Target, a plasmid stabilization protein from unclassified Bacteroidota (possibly one domain of it): MEIVWSERASQNLHHIYEYIAHDSVYYAERFVSKMVVSIEKQLISFPHTGRFVPELTHTPYHFLKEVIFGNYRILYNPDNLPHKITIIAVVHAKQKIQKLPIEDWVIE

Starting binder, a nanobody of 113 residues, numbered sequentially rather than by an antibody scheme: DVQLQASGGGSVQAGGSLRLSCVASQNLSANAIVGWYRQVPGSQRERVALIFLGGTIYAGSVEGRFTISRDNAKNSIYLQMNNLKPEDSAVYYCRADTGTDYWGQGTQVTVSS

Backbone model:
């Protein structure tokens, strides 16, 4: 089982790093590293451990799941490709997922 | 445990180049955060360059002069340092963060004017 970070999810993490690093480079590095490791360890062992994204229940994207790290929601597709789990996006918990262009993220 | 072995330091005149290498004792995840840091006596260790998730980040003082790269097949991290300045003189440490934080032993870079 392999974890694949989409281009969008990678960009999300780089922006999170830069945001935090403005105040503390050390904390930004530790935070991003712990997030990546935690997500990969959790999802490799238990691909379906996340919950379905509540905001997407009545949309074509109801199959997406999420796990939480700190104040961030990590959206992923557990079944996109054989033996692959795709991290679709990393978004702050205060963002309104239903207002985001998720269809562009899923086709990546 | 992962052990990181840094090498490639030395003495050069200003304007010169050096290439640092860091070899990990075992396979690192492709998604591990890897980088180079440097420290002069009496100062805190500072970030020079990082690689994670397909992107690179550089300290402003080295951008355009230094290039970090990674060869996952060789478990190696490199730092190409061009147009070196006396203020680049420091002990350079490689780092890998796999959830556990690993540091190399350091390699001295000395740039004379």
């Amino acid at each position: 089982m392999e974890i694949v970070w989409s281009e969008r999810a990678s960009q999300n993490l780089h922006h999170i790093y830069e945001y935090i690093a403005h105040d503390s480079v050390y904390y930004a590095e530790r935070f991003v590293s712990k997030m990546v490791v935690s997500i990969e360890k959790q999802l490799i062992s238990f691909p379906h451990t996340g919950r379905f994204v509540p905001e997407l229940t009545h949309t074509p994207y109801h199959f997406l799941k999420e796990v939480i790290f700190g104040n961030y929601r990590i959206l992923y597709n557990p079944d996109n490709l054989p033996h692959k789990i795709t991290i679709i996006a990393v978004v702050h918990a205060k963002q309104k997922i239903q207002k985001l262009p998720i269809e562009d993220w899923v086709i990546e | 445990d992962v052990q990181l072995q840094a090498s490639g330091g030395g003495s050069v005149q200003a304007g010169g180049s050096l290439r640092l290498s860091c070899v990990a004792s075992q396979n690192l995840s492709a998604n591990a955060i890897v980088g180079w840091y440097r420290q002069v006596p009496g100062s805190q260790r500072e970030r020079v360059a990082l690689i994670f998730l397909g992107g690179t980040i550089y300290a402003g003082s080295v951008e355009g002069r230094f290039t970090i790269s990674r060869d996952n097949a060789k478990n190696s991290i490199y730092l190409q340092m061009n147009n070196l300045k006396p203020e680049d003189s420091a002990v350079y440490y490689c780092r890998a963060d796999t959830g556990t934080d690993y540091w190399g032993q350091g390699t001295q870079v000395t740039v004379s004017s």

The site is mostly helical, running from target S10 to E40, with W5 contributed by a strand. The binder's CDR2 covers one side: L53 lies against target W5, S10 and L13, F52 against L13, H14, Y17 and V32, L50 against Y17 and E29, and I57 against Y17. In CDR1, N31 hydrogen-bonds to target E40, and I33 meets V32 and S33. Framework Y37 and R47 hydrogen-bond to target E29 and Y17, respectively. CDR3 supplies salt bridges, from R95 to target E29 and from D97 and D101 to target R30.

Every structure and every effect on binding described here comes from computation, not experiment. Each design makes replacements in the binder and is compared with the baseline, the best design up to that point.

## Design 1: G55D

After G55D, the binder likely binds more loosely. The CDR2 glycine only grazes target H14, whereas aspartate rests against it and forms a hydrogen bond. Contacts shift elsewhere, with losses including binder L53 against target W5 and binder D101 with target R30. The new bond may not repay the cost of partly burying a charge. G55 stays.

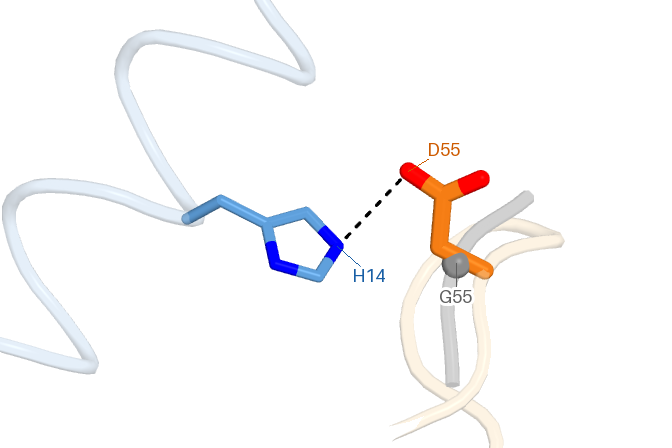
G55D beside target H14, with the old side chain in gray, the new one in orange and target residues in blue. Dashes in these pictures mark polar contacts in a single prediction; the description keeps to bonds found in a majority of the models.

## Design 2: I33F

Predicted engagement of the target by the I33F variant is about unchanged. This CDR1 isoleucine touches target V32 and S33; phenylalanine keeps S33 and trades V32 for Y17 and E29. Binder R47 also leaves target V25, and the D101 salt bridge goes. Gains and losses appear to cancel, and I33 stays.

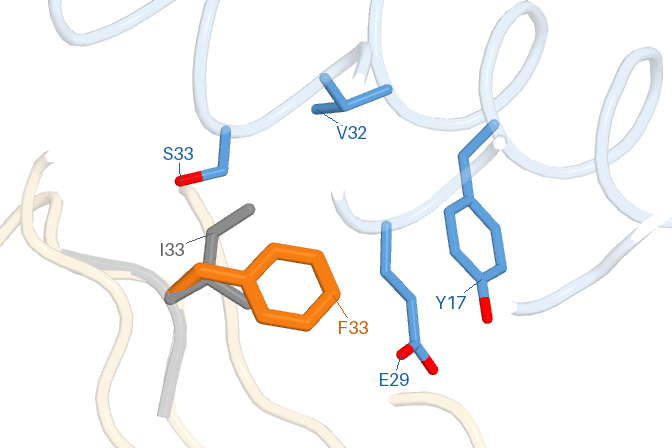
I33F with target Y17, E29, V32 and S33.

## Design 3: I57R

The I57R change is predicted to hurt binding. Arginine preserves this CDR2 position's contact with target Y17, adding a hydrogen bond to H14 and a salt bridge with E18. However, binder L53 leaves target S10, among other shifts. Exposed salt bridges often yield little, and ordering a long side chain has a cost, which may explain the result. I57 stays.

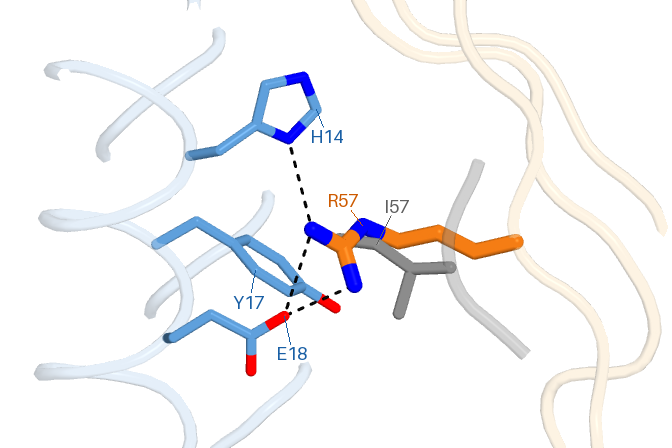
I57R with target H14, Y17 and E18.

## Design 4: L50Y

With L50Y, the binder is expected to hold the target less tightly. Like the CDR2 leucine, tyrosine sits against target Y17 and E29, and it adds a hydrogen bond to Y17. Binder R47 gains a salt bridge with E29 while binder Y37 loses its close fit there, suggesting that the ring crowds its neighbors. L50 stays.

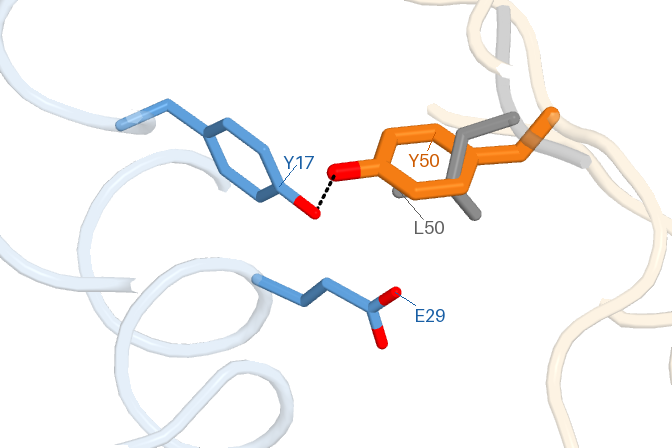
L50Y with target Y17 and E29.

## Design 5: N31S

Modelled engagement of the target strengthens with N31S. The CDR1 asparagine both presses against target E40 and hydrogen-bonds to it; serine keeps just the bond. A smaller donor plausibly satisfies the carboxylate with less crowding. N31S enters the baseline.

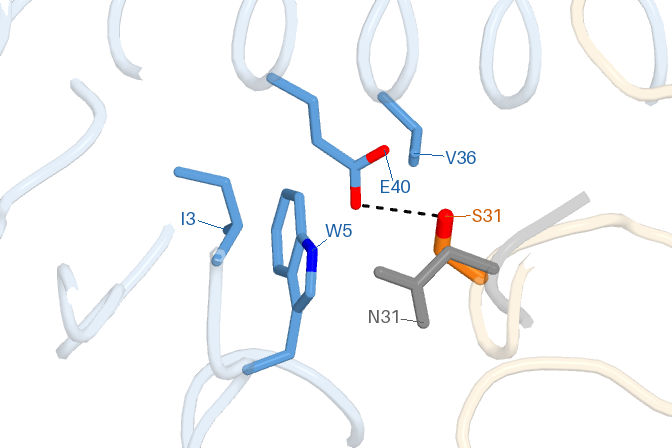
N31S with target I3, W5, V36 and E40.

## Design 6: L50K, L53I, I57T

Together, L50K, L53I and I57T are predicted to hurt binding severely. The variant cannot be placed reliably on the target, so its contacts are unknown. The original CDR2 side chains cover target W5, S10, L13, Y17 and E29. Adding charge, branching and polarity could disrupt that largely nonpolar cover, but no single replacement can be blamed. None is kept.

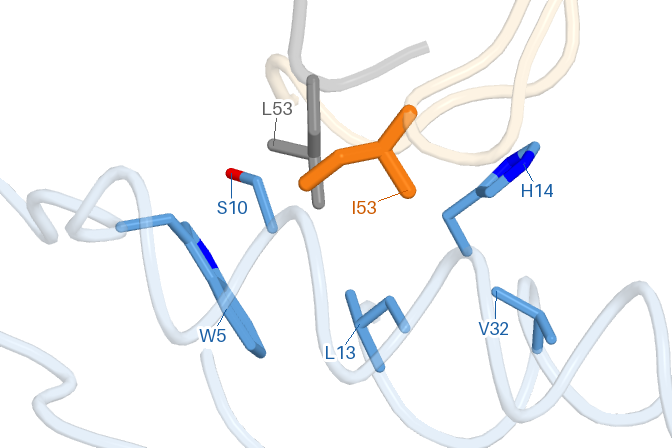
L53I with target W5, S10, L13, H14 and V32.

## Design 7: F52L

After F52L, the binder likely binds much as before. Leucine retains the backbone hydrogen bond to target H14 and the contacts with H14 and V32, but no longer reaches Y17. Binder I57 picks up H14, and binder D101 touches target R30. An aromatic ring therefore seems dispensable at this CDR2 position. Without a gain, F52 stays.

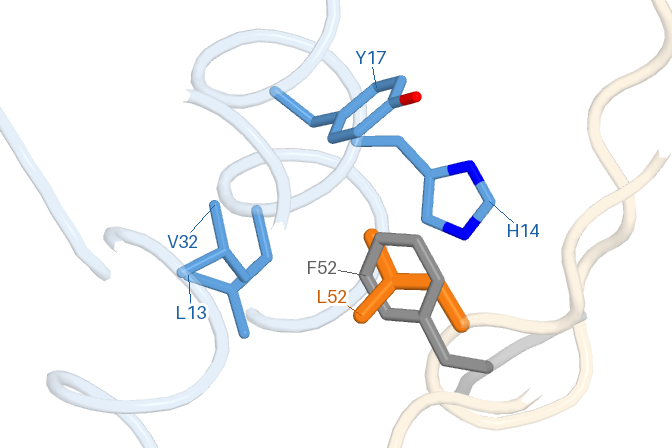
F52L with target L13, H14, Y17 and V32.

## Design 8: L50Y

Computed engagement falls sharply when L50Y is made on the baseline carrying S31. Tyrosine again meets target Y17 and E29, now without the hydrogen bond, and binder F52 gains contact with target L13. These small differences do not explain so large a drop, though both tyrosine designs suggest a poor tolerance for bulk here. L50 stays.

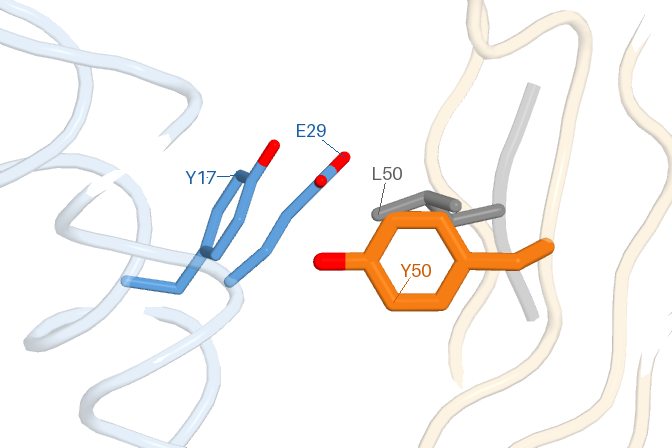
L50Y with target Y17 and E29.

## Design 9: G55L, I57F, T98D

The combination of G55L, I57F and T98D is expected to weaken binding greatly. In CDR2, L55 settles against target H14, and F57 extends the old Y17 contact to H14 and E18. In CDR3, T98 only skims target V37, and aspartate skims S33 and V37. Crowding around H14 or an unpaired charge could be responsible, but the effects cannot be separated. All are dropped.

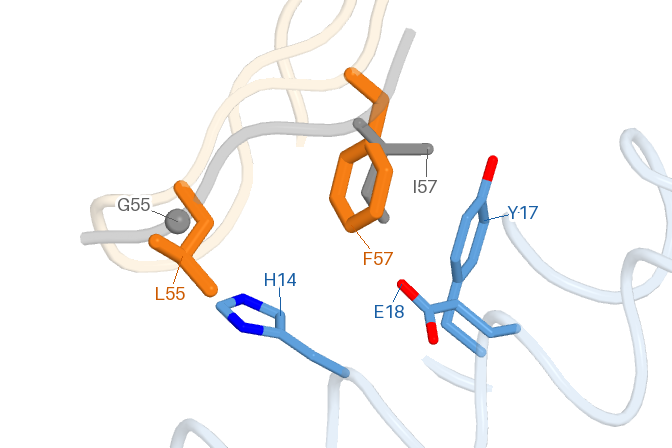
I57F and G55L with target H14, Y17 and E18.

## Design 10: S29D

With S29D, the binder likely holds on more loosely. The CDR1 serine is just within reach of target E40, while aspartate makes no lasting contact with the target. Repulsion between the carboxylates is a reasonable inference. Binder S29 stays.

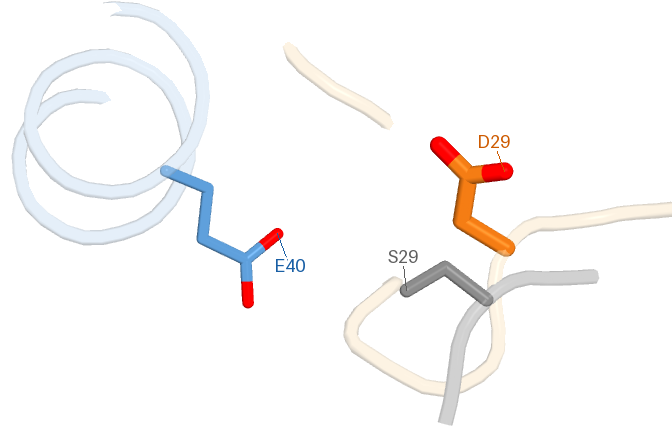
S29D near target E40.

## Design 11: F52R

Predicted engagement by the F52R variant drops steeply, and no dependable bound arrangement emerges. Phenylalanine lies against target H14, Y17 and V32. Since leucine is tolerated here, the likely problem is a charge in a hydrophobic spot rather than loss of the ring. F52 stays.

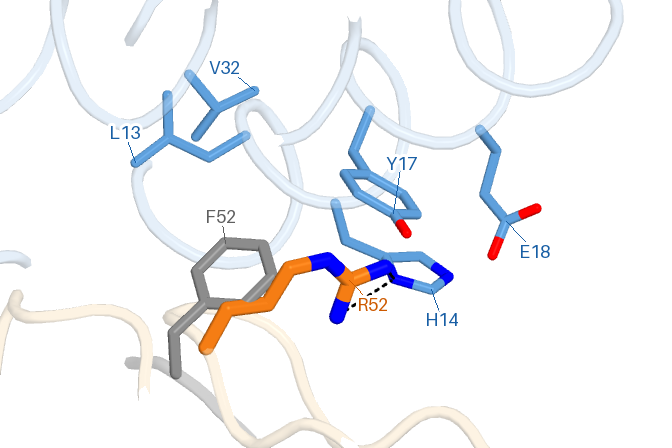
F52R with target L13, H14, Y17, E18 and V32.

## Design 12: G55N

The G55N change is roughly neutral for modelled binding. Asparagine makes fuller contact with target H14 than glycine and hydrogen-bonds to the backbone of target S10. In exchange, binder F52 loses its backbone bond to H14 and takes over target L13 from binder L53. Aspartate's poorer showing, albeit on an earlier baseline, may reflect its charge rather than its size. G55 stays.

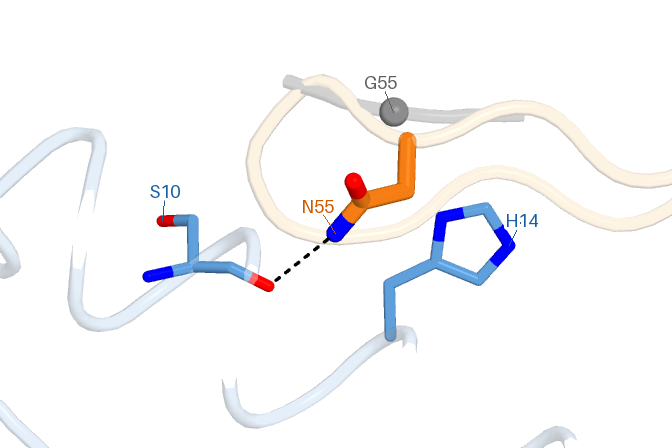
G55N with target S10 and H14.

## Design 13: I33N, G55T, G99W

After I33N, G55T and G99W, the binder likely binds far more weakly, and its position on the target is uncertain. Asparagine removes a hydrophobic partner for target V32, threonine adds branching near target H14, and tryptophan puts great bulk where a CDR3 glycine brushes target S33 and V37. Any of these could contribute. None carries forward.

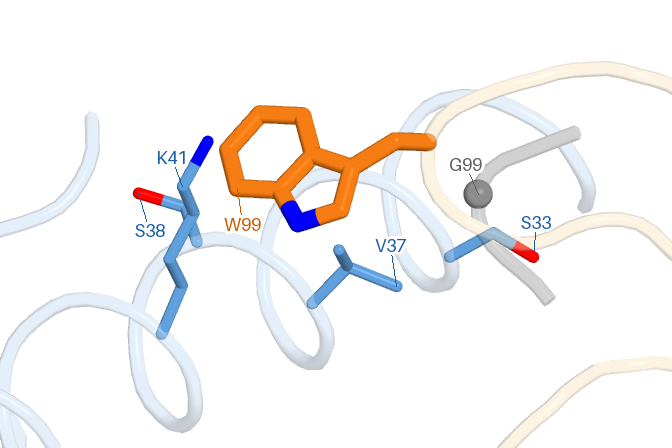
G99W with target S33, V37, S38 and K41.

## Design 14: D101Q

Computed engagement of the target increases with D101Q. In the current baseline, this CDR3 aspartate has no stable target contact, despite its salt bridge in the starting design. Glutamine lies against target R30, and a longer, neutral side chain may suit that spot better than an unpaired charge. Binder L50 leaves target E29, while binder D97 moves close to that like charge. D101Q joins N31S in the baseline.

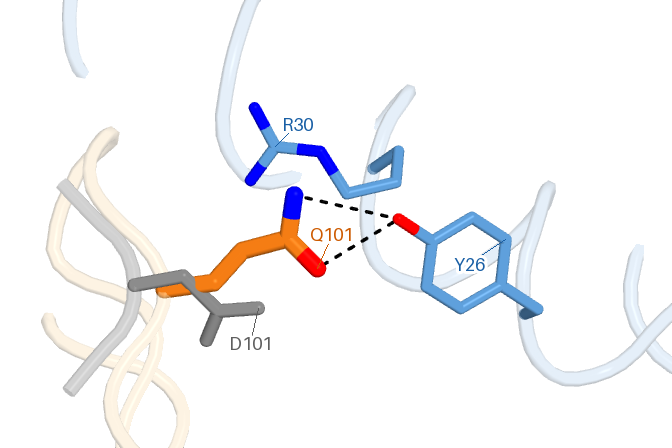
D101Q with target Y26 and R30.

## Design 15: F52W

The F52W change is predicted to impair binding. Tryptophan keeps phenylalanine's contacts, including the backbone bond to target H14, and adds target L13. Binder I33, however, loses target V32, so the larger ring may gain surface at a neighbor's expense. F52 stays.

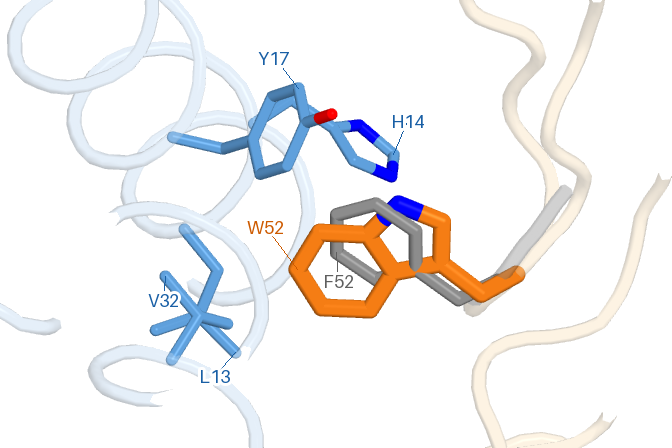
F52W with target L13, H14, Y17 and V32.

## Design 16: F52W, D97S, G99A

With F52W, D97S and G99A together, the binder likely binds about as well as the baseline. W52 makes the same contacts as in the previous design. Binder D97 bonds with target R30 and S33 but lies close to acidic E29; serine instead hydrogen-bonds to E29. Alanine trades G99's backbone bonds to target R30 and S33 for contact with V37. The CDR3 pair appears to offset the tryptophan, though neither member can be credited alone. The baseline stands.

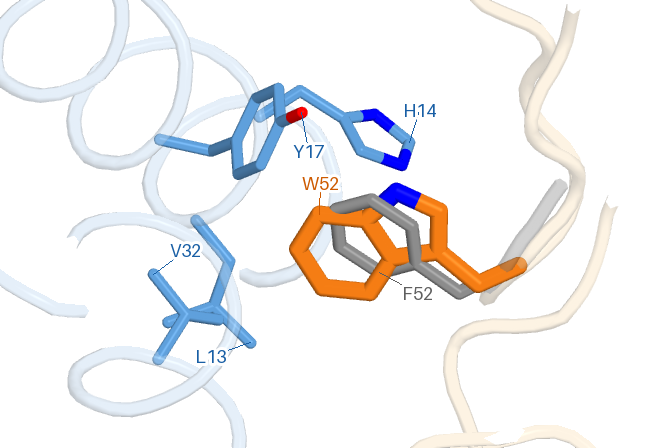
F52W with target L13, H14, Y17 and V32.

## Design 17: S31D

Predicted engagement by the S31D variant is much weaker, and the complex cannot be modelled with confidence. Serine hydrogen-bonds to target E40, as asparagine does in the starting design. Aspartate normally cannot donate that bond and would set one negative charge against another, the probable cause. S31 stays.

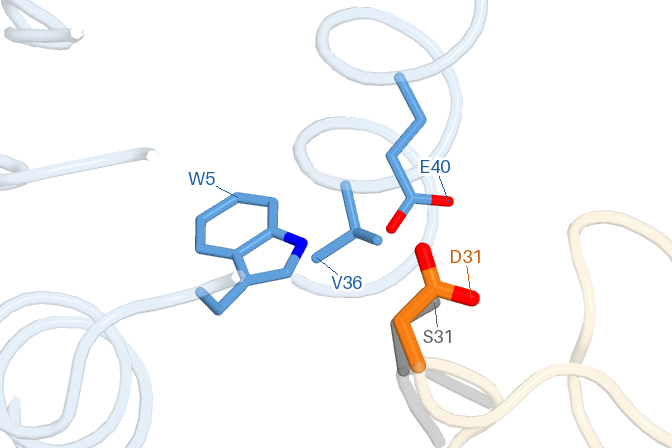
S31D laid onto the baseline's pose, with target W5, V36 and E40.

## Design 18: L50V, I57S, R95G

The combination of L50V, I57S and R95G is predicted to help binding. V50 and S57 both preserve contact with target Y17, and serine adds a hydrogen bond to target E18. Glycine gives up the CDR3 arginine's salt bridge with target E29. Binder Y37 now fits against E29, and binder D97 no longer sits close to it. Smaller side chains may let the surfaces settle together, but their individual contributions are unknown. All three are kept.

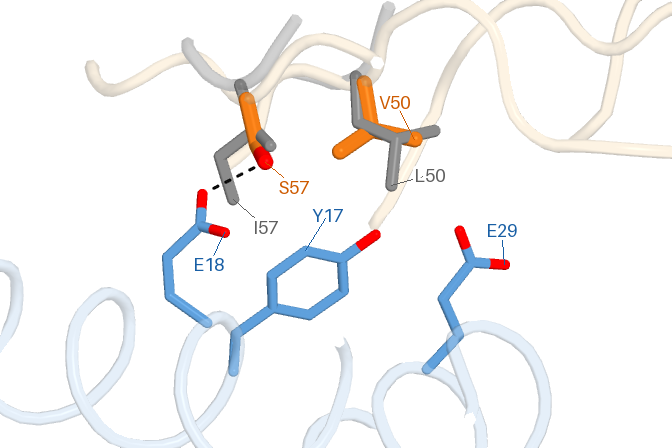
I57S and L50V with target Y17, E18 and E29.

## What the target wants

The best design carries N31S, L50V, I57S, R95G and D101Q. It has a confidently modelled interface and is predicted to bind far better than the start.

Final sequence: DVQLQASGGGSVQAGGSLRLSCVASQNLSASAIVGWYRQVPGSQRERVAVIFLGGTSYAGSVEGRFTISRDNAKNSIYLQMNNLKPEDSAVYYCGADTGTQYWGQGTQVTVSS

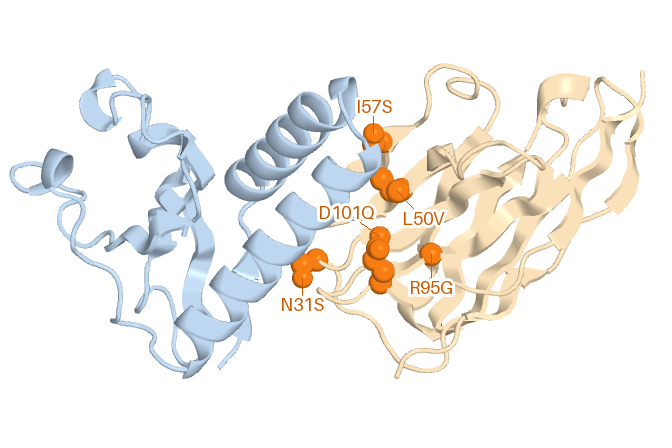
The final complex, with the target in pale blue, the binder in pale orange and side chains that differ from the start as orange spheres.

The predictions favor a moderately sized hydrophobic residue, phenylalanine or leucine, at binder position 52 against target H14 and V32, and a small, neutral hydrogen-bond donor at 31 facing target E40. At 101 they prefer glutamine to aspartate beside target R30. Compact residues at 50 and 57 along target Y17, with glycine at 95, are supported only as a set.

The remaining contacts are present in the final model but less well tested. Hydrophobic binder L53 covers target W5 and S10, and binder I33 covers E29 and V32. Framework Y37 and R47 hydrogen-bond to target E29 and Y17, while binder D97 and the G99 backbone hold target R30 and S33.

The predictions disfavor aspartate at binder positions 29, 31 and 55, arginine at 52 or 57, tyrosine at 50, and tryptophan alone at 52. Across this site, they favor a close, uncrowded fit over extra contacts bought with bulk or charge.